Engineer: A glycine, unusual within a helix, sits in the middle of this site on the DUF3848 domain-containing protein from Blautia.

The target sequence is: MGVKQDYLMRMINDIVRGLALVLTGKKEVRYELPQEQERTEEENLYARILEMADRGEINEAENILLGDFPENTPDYGIMVADFYQHLDEFDDDFLEEHDYSREEILEGLESLAEEYGLTES

The starting minibinder is: LPPFLHRFKSRAEWTAALIGLVAVNFVRRLRNGEFSDEDIDDYIEVLGDLIDYYLDYRERERNQ

Predicted complex (target, then binder):
């Protein structure tokens, strides 16, 4: 495990915790999917997105979450934070093998933070 | 990918902005009155970690 990757994982964790506080008031992201039978359409879509990432289709999963998700999805910010936290749990080889990186996790989290209060018009 | 708006010229400045966002959120939640000692500790812990991250990036940028 490389020293650079350990540093990035710590930075990602710190940013995730900051966003969790802003979005929920708790330092941990708490996004739990209901049992399959009780899910909304948005929750079913997110479940499929997580399955795609687990199979190595990480860029494809990210594109659907960020680009094709319905507007006004409840708790969307928490869902996106949960997604990037999920990606950061993959090891370095898995991310590299599937054309992804911890720098891209950081960029996604930075963009999320900007949407929730860092944007100036 | 959706377009991302990056208004900061450095990661250090971005981190400082995030620190500000968390601090403002903290003050707003204090005003709402639903507040435990654990909640205070969580905010202080995370702010401290982000400040350390900011200082580290600021030093790296000055040394380049």
């Amino acid at each position: 495990m490389g020293v650079k990757q350990d540093y990035l994982m710590r930075m990602i964790n710190d940013i995730v915790r900051g966003l969790a506080l802003v979005l929920t008031g708790k330092k941990e992201v708490r996004y739990e999917l209901p049992q399959e039978q009780e899910r909304t359409e948005e929750e079913n879509l997110y479940a499929r997105i997580l399955e795609m990432a687990d199979r190595g289709e990480i860029n494809e999963a990210e594109n659907i979450l960020l680009g094709d998700f319905p507007e006004n999805t409840p708790d969307y910010g928490i869902m996106v934070a949960d997604f990037y936290q999920h990606l950061d749990e993959f090891d370095d080889d898995f991310l590299e093998e599937h054309d992804y990186s911890r720098e891209e996790i950081l960029e996604g989290l930075e963009s999320l933070a900007e949407e929730y209060g860092l944007t100036e018009s | 990918l959706p377009p991302f708006l990056h208004r900061f010229k450095s990661r250090a400045e971005w981190t400082a902005a995030l620190i500000g966002l968390v601090a403002v959120n903290f003050v707003r939640r204090l005003r709402n009155g639903e507040f435990s000692d654990e909640d205070i500790d969580d905010y202080i812990e995370v702010l401290g970690d982000l400040i350390d991250y900011y200082l580290d990036y600021r030093e790296r940028e000055r040394n380049q």

How do they meet?

Analyst: Every structure and binding effect here is computed rather than measured. The binder's first helix lies against target Ile15, Val22, Ala113, Leu118 and that glycine, Gly18. Its second helix runs from target Lys26 and Lys27 past Arg17 to Met11 and Tyr7. Each round is compared with the template, meaning the best design so far.

Engineer: Would the p.Leu18Phe variant bind the target better or worse than the starting template?

Analyst: Far better, by prediction, and it becomes the template. Binder Leu18, on the first helix, touches only target Ile15, while phenylalanine also reaches Gly18, Leu19 and Ala113. Glycine has no side chain, so it probably leaves a hollow that the larger nonpolar ring fills.

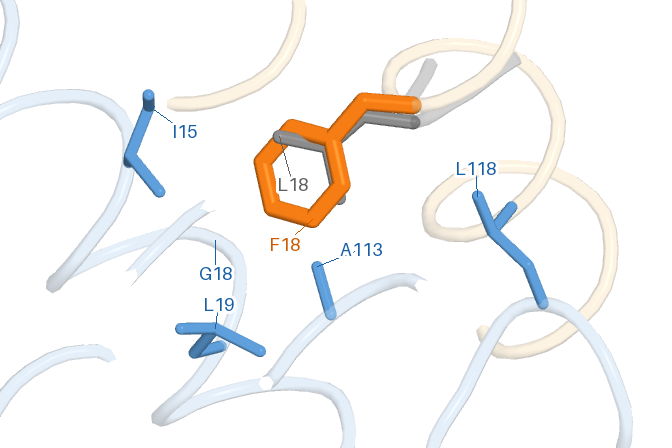
The p.Leu18Phe substitution, with the old side chain in gray, the new one in orange, and target Ile15, Gly18, Leu19, Ala113 and Leu118 in blue. Only one of the repeated predictions is pictured each time, with dashes for its possible hydrogen bonds; only those that persist from model to model count as bonds in the text.

Engineer: Would p.Pro2His/p.Tyr43Phe make the binder better?

Analyst: Probably not; predicted binding looks unchanged, and the template stays. Binder Pro2, in a loop, grazes target Ser111, and histidine finds no lasting partner. On the second helix, phenylalanine loses Tyr43's hydrogen bond to the backbone of target Leu21 and most of its packing there. Binder Asp49 gains a salt bridge to target Arg10, which may offset that.

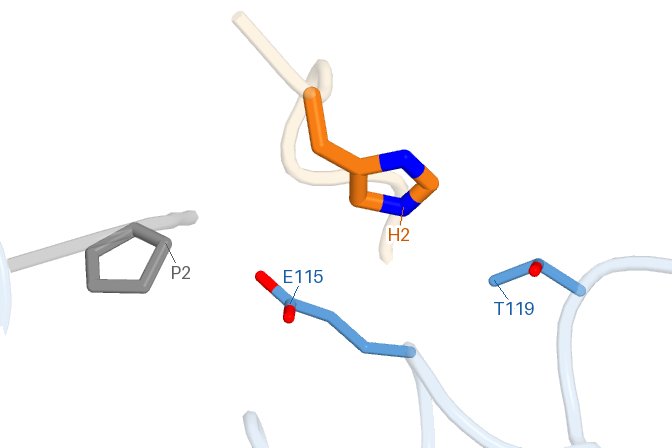
The p.Pro2His substitution near target Glu115 and Thr119, with the old binder laid onto the new pose.

Engineer: What consequence does p.Phe18Ala have for binding?

Analyst: Predicted binding becomes far weaker, so Phe18 stays. The variant cannot be placed reliably on the target. A methyl group is presumably too small to span target Ile15, Gly18, Leu19 and Ala113 as the ring does.

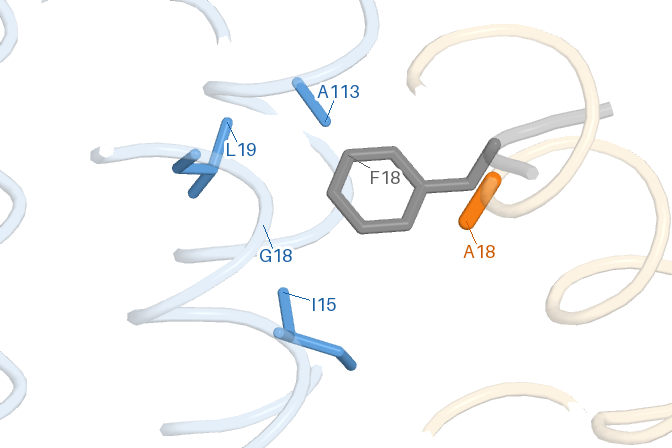
The p.Phe18Ala substitution with target Ile15, Gly18, Leu19 and Ala113.

Engineer: How would binding shift if the binder took on p.Phe18His?

Analyst: It is predicted to weaken greatly, and the template is kept. Again there is no dependable bound arrangement from which to read contacts. Histidine has a ring, but it is smaller and polar, and probably costly to bury against the nonpolar patch that phenylalanine covers.

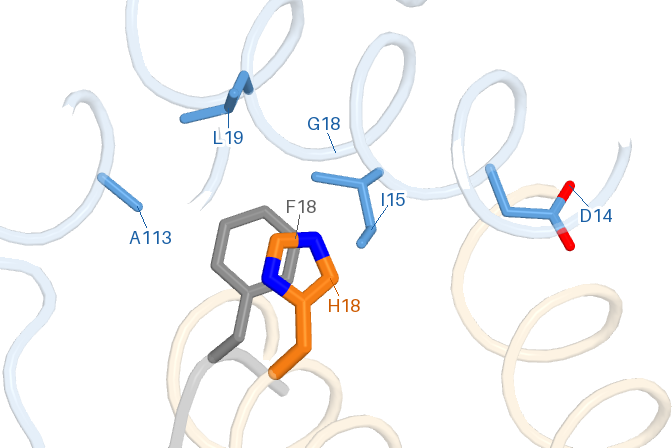
The p.Phe18His substitution with target Asp14, Ile15, Gly18, Leu19 and Ala113.

Engineer: Would p.Val24Arg bind better or worse than the template?

Analyst: Better, in the prediction, so it is carried forward. Binder Val24, on the first helix, has no lasting contact, whereas arginine hydrogen bonds to the backbone of target Gly117. Its length probably lets it reach an exposed carbonyl in that loop. Binder Phe18 also gains target Leu118, and binder Leu21 shifts from target Gly117 to Tyr116.

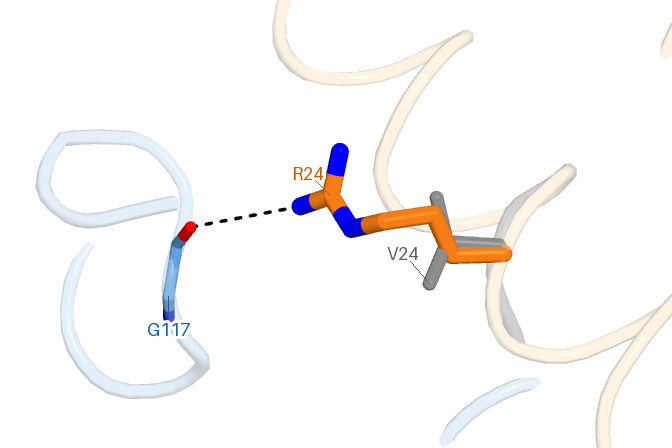
The p.Val24Arg substitution with target Gly117.

Engineer: Would p.Tyr43Met/p.Val46Trp improve the binder?

Analyst: Probably not; predicted binding is worse, and neither is kept. Methionine still lies against target Leu21 but lacks Tyr43's backbone hydrogen bond. Tryptophan keeps Val46's contacts with target Arg17 and Leu21, adds Asp14 and Gly18, and hydrogen bonds to Asp14. Among the changes elsewhere, binder Phe18 loses target Leu19, and binder Asn25 loses its hydrogen bond to target Val22. The added bulk may unseat the first helix, though neither substitution is tested alone.

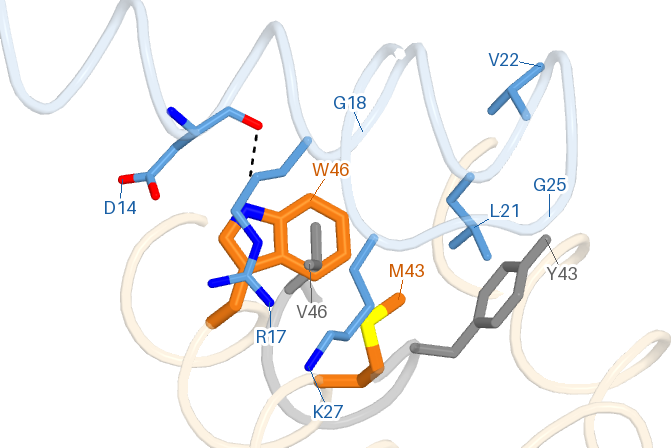
The p.Tyr43Met/p.Val46Trp substitutions with target Asp14, Arg17, Gly18, Leu21 and Val22.

Engineer: What does p.Asp56Glu do to binding?

Analyst: Predicted binding is about the same, so the template stands. On the second helix, binder Asp56 hydrogen bonds to target Tyr7, while the longer glutamate forms a salt bridge with target Arg10. It looks like an even exchange of polar contacts.

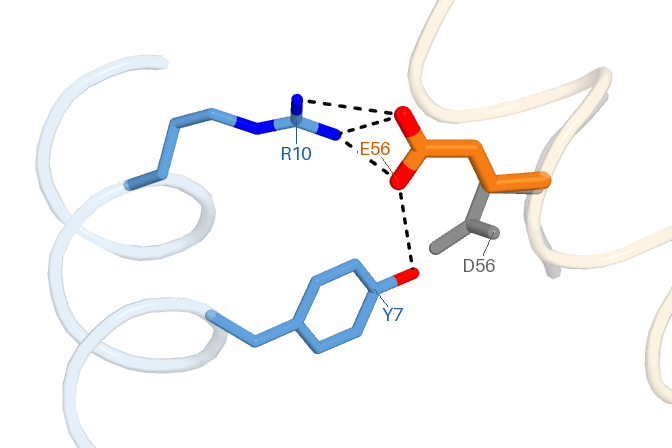
The p.Asp56Glu substitution with target Tyr7 and Arg10.

Engineer: How would binding shift with p.Arg11Tyr/p.Val46Thr?

Analyst: It is expected to weaken, so both are dropped. Binder Arg11, on the first helix, rests against target Leu106 and forms a salt bridge with Glu110; tyrosine merely touches Glu110. Threonine keeps Val46's contacts with target Arg17 and Leu21 but brings a hydroxyl into that packing. Binder Glu45 loses its bridges to target Arg17 and Lys27, although binder Arg7 gains one to target Glu114. Either substitution could be responsible.

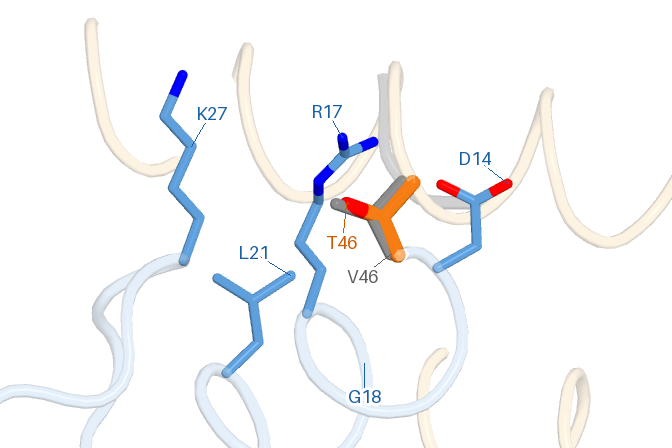
The p.Val46Thr substitution with target Asp14, Arg17, Gly18, Leu21 and Lys27.

Engineer: Would the p.Asp42Tyr variant bind better or worse?

Analyst: Worse, as modelled, and Asp42 stays. This second-helix acid forms a salt bridge with target Lys27. Tyrosine instead lies against target Arg17, Leu21 and Lys27 and hydrogen bonds to Arg17. New hydrogen bonds appear elsewhere, but binder Asn25 and Arg29 lose theirs to the backbone of target Val22, and binder Asp39 loses its bridge to target Lys26. The extra packing apparently cannot repay those losses.

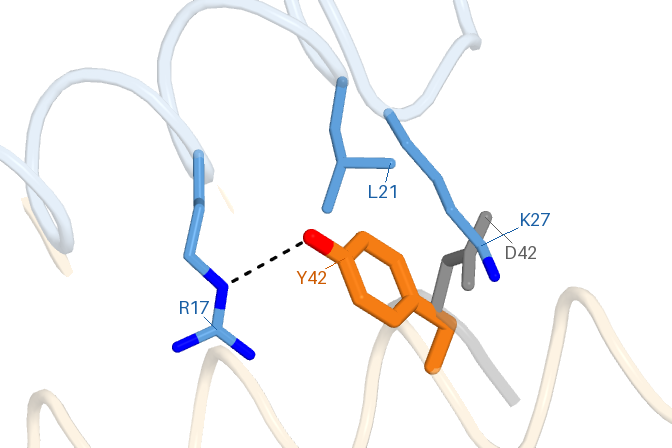
The p.Asp42Tyr substitution with target Arg17, Leu21 and Lys27.

Engineer: Would p.Phe8Trp/p.Phe18His make the binder better?

Analyst: Probably not; it is predicted to be far worse and is set aside. In the template, binder loop residue Phe8 rests on target Leu118 and Thr119, and Phe18 covers its nonpolar patch. The variant has no trustworthy placement. Histidine at 18 is very damaging alone on the earlier template, so the tryptophan's effect is unknown.

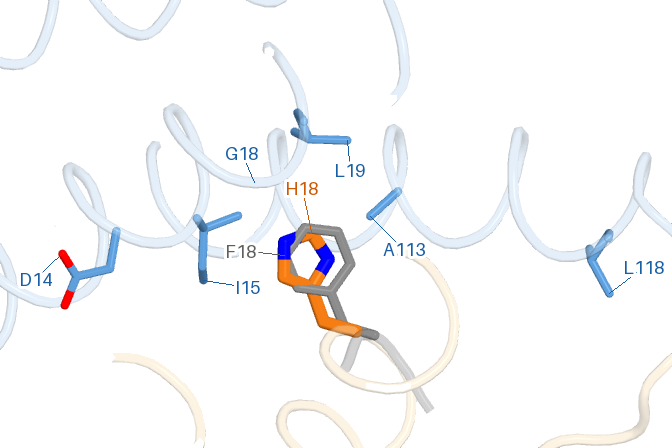
The p.Phe18His substitution with target Ile15, Gly18, Leu19, Ala113 and Leu118.

Engineer: What consequence does p.Val22Thr/p.Glu45Trp have?

Analyst: Computed binding becomes far weaker, and the template holds. Binder Val22 sits over target Gly18, whereas threonine only brushes target Val22. Tryptophan gives up Glu45's salt bridges to target Arg17 and Lys27 and finds no stable partner. Binder Arg24 and Asn25 also lose their hydrogen bonds to the target backbone. Lost packing and lost charge may both matter, but their shares cannot be separated.

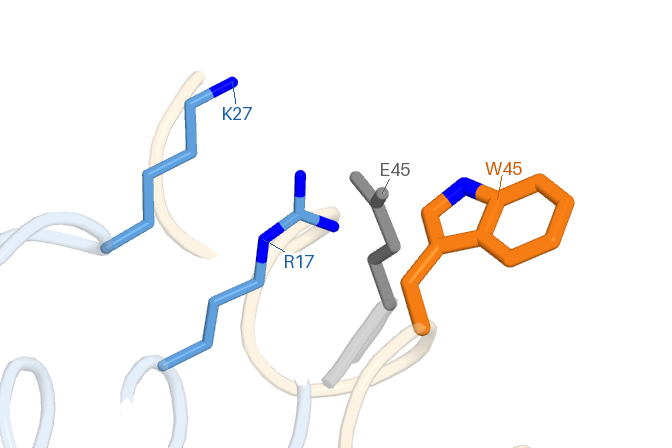
The p.Glu45Trp substitution with target Arg17 and Lys27.

Engineer: How would binding shift if the binder took on p.Trp14Tyr?

Analyst: It would likely weaken, according to the prediction, so Trp14 remains. This first-helix residue contacts target Ile15, Glu110, Ala113 and Leu118 and hydrogen bonds to Glu114. Tyrosine keeps only Glu110 and Leu118, with a hydrogen bond to the Glu110 backbone. Its single ring probably covers too little nonpolar surface, despite new salt bridges elsewhere.

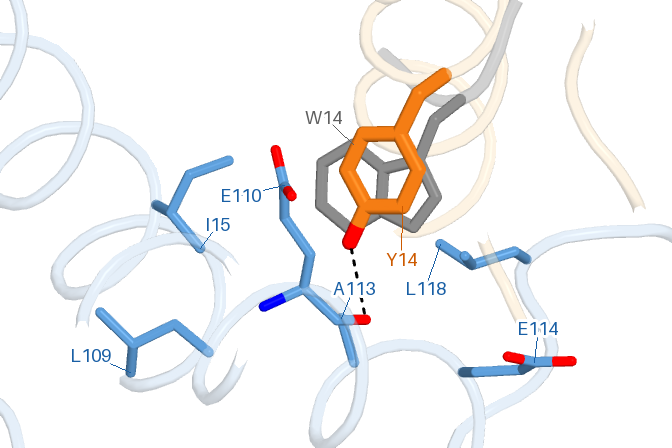
The p.Trp14Tyr substitution with target Ile15, Glu110, Ala113, Glu114 and Leu118.

Engineer: Would p.Asn25Gly bind better or worse than the template?

Analyst: Worse, by prediction, and it is not kept. Binder Asn25 lies against target Val22 and hydrogen bonds to its backbone. Glycine does neither, and binder Arg29 loses its own bond to that backbone. Glycine may also loosen the first helix.

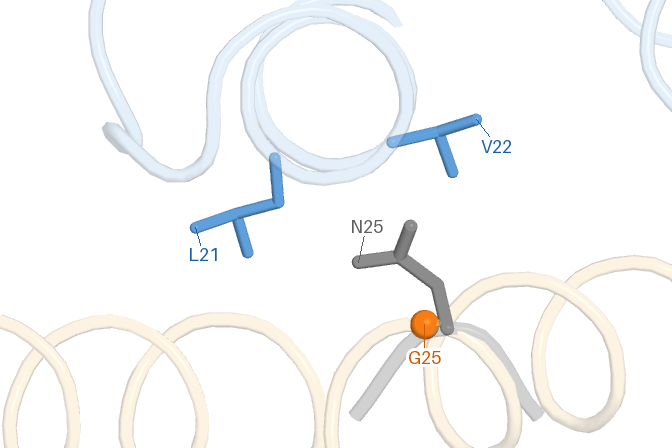
The p.Asn25Gly substitution with target Leu21 and Val22.

Engineer: Would p.Arg11Tyr alone make the binder better?

Analyst: Probably not; modelled binding is worse, so Arg11 stays. Tyrosine touches target Met11 in place of the Leu106 contact and Glu110 salt bridge, and binder Trp14 loses target Ala113 and Glu114. This substitution is therefore unfavorable even without p.Val46Thr, plausibly because it removes the charge pair in both variants.

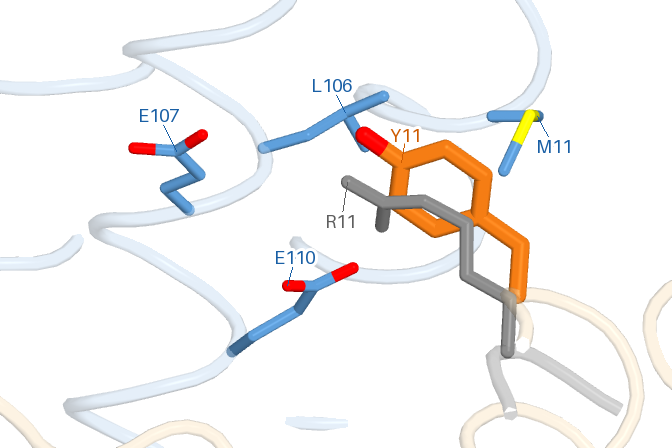
The p.Arg11Tyr substitution with target Met11, Leu106, Glu107 and Glu110.

Engineer: What consequence does p.Tyr53Leu/p.Tyr57Val have for binding?

Analyst: Predicted binding becomes far stronger, and both enter the template. Beforehand, both second-helix tyrosines lean on target Met11. Leu53 keeps that contact, while Val57 meets target Tyr7. Binder Arg11 now also touches Met11, and binder Asp56 trades its hydrogen bond to Tyr7 for a bridge to target Arg10. Smaller nonpolar side chains may let the helix settle closer, but the contacts do not fully explain so large a gain, and neither substitution can be credited alone.

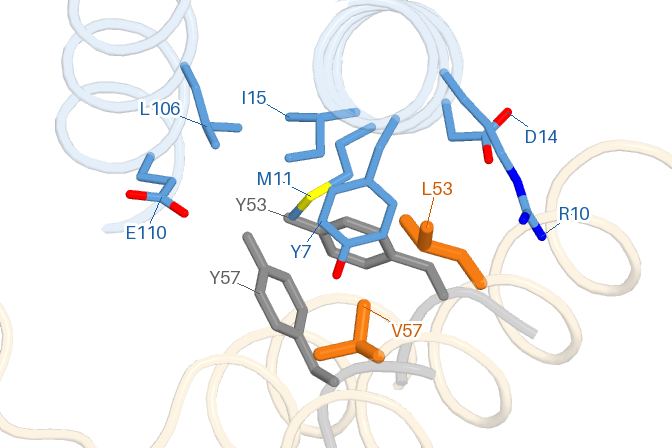
The p.Tyr53Leu/p.Tyr57Val substitutions with target Tyr7, Arg10, Met11, Asp14 and Ile15.

Engineer: How would binding shift with p.Asp52Val?

Analyst: It is not expected to shift, and the template is unchanged. Aspartate and valine both just graze target Arg10, so this second-helix position probably contributes little.

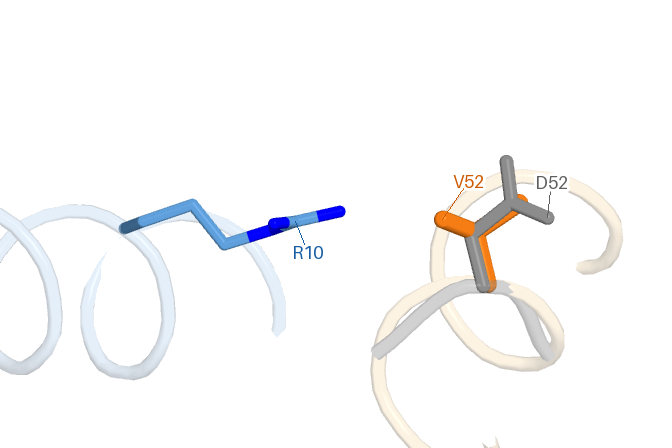
The p.Asp52Val substitution with target Arg10.

Engineer: Which design comes out best overall?

Analyst: The one carrying p.Leu18Phe/p.Val24Arg/p.Tyr53Leu/p.Tyr57Val. It is predicted to bind far better than the start, with a confidently modelled interface.

Its sequence is: LPPFLHRFKSRAEWTAAFIGLVARNFVRRLRNGEFSDEDIDDYIEVLGDLIDLYLDVRERERNQ

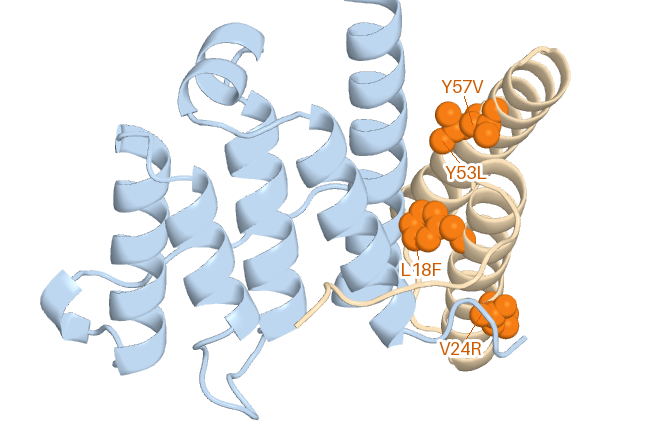
The whole final complex, with the target in pale blue, the binder in pale orange, and side chains that differ from the start as orange spheres.

Engineer: What does this target want from a binder?

Analyst: The predictions favor large aromatic side chains on the first helix, with Phe18 over target Gly18 and Trp14 beside it, both reaching target Ile15, Ala113 and Leu118. Around them they favor hydrogen bond donors to the target backbone, binder Arg24 and Asn25, and a positive Arg11 facing target Glu110.

On the second helix they favor an acid at 42 facing target Lys27. Paired substitutions also suggest keeping an acid at 45 and valine at 46, with compact nonpolar residues at 53 and 57 against target Met11 and Tyr7. Binder positions 52 and 56 tolerate the changes tried.

They disfavor a small or polar residue at binder position 18, a smaller ring at 14, glycine at 25, and aromatic rings in place of side chains that pair with the target's charges.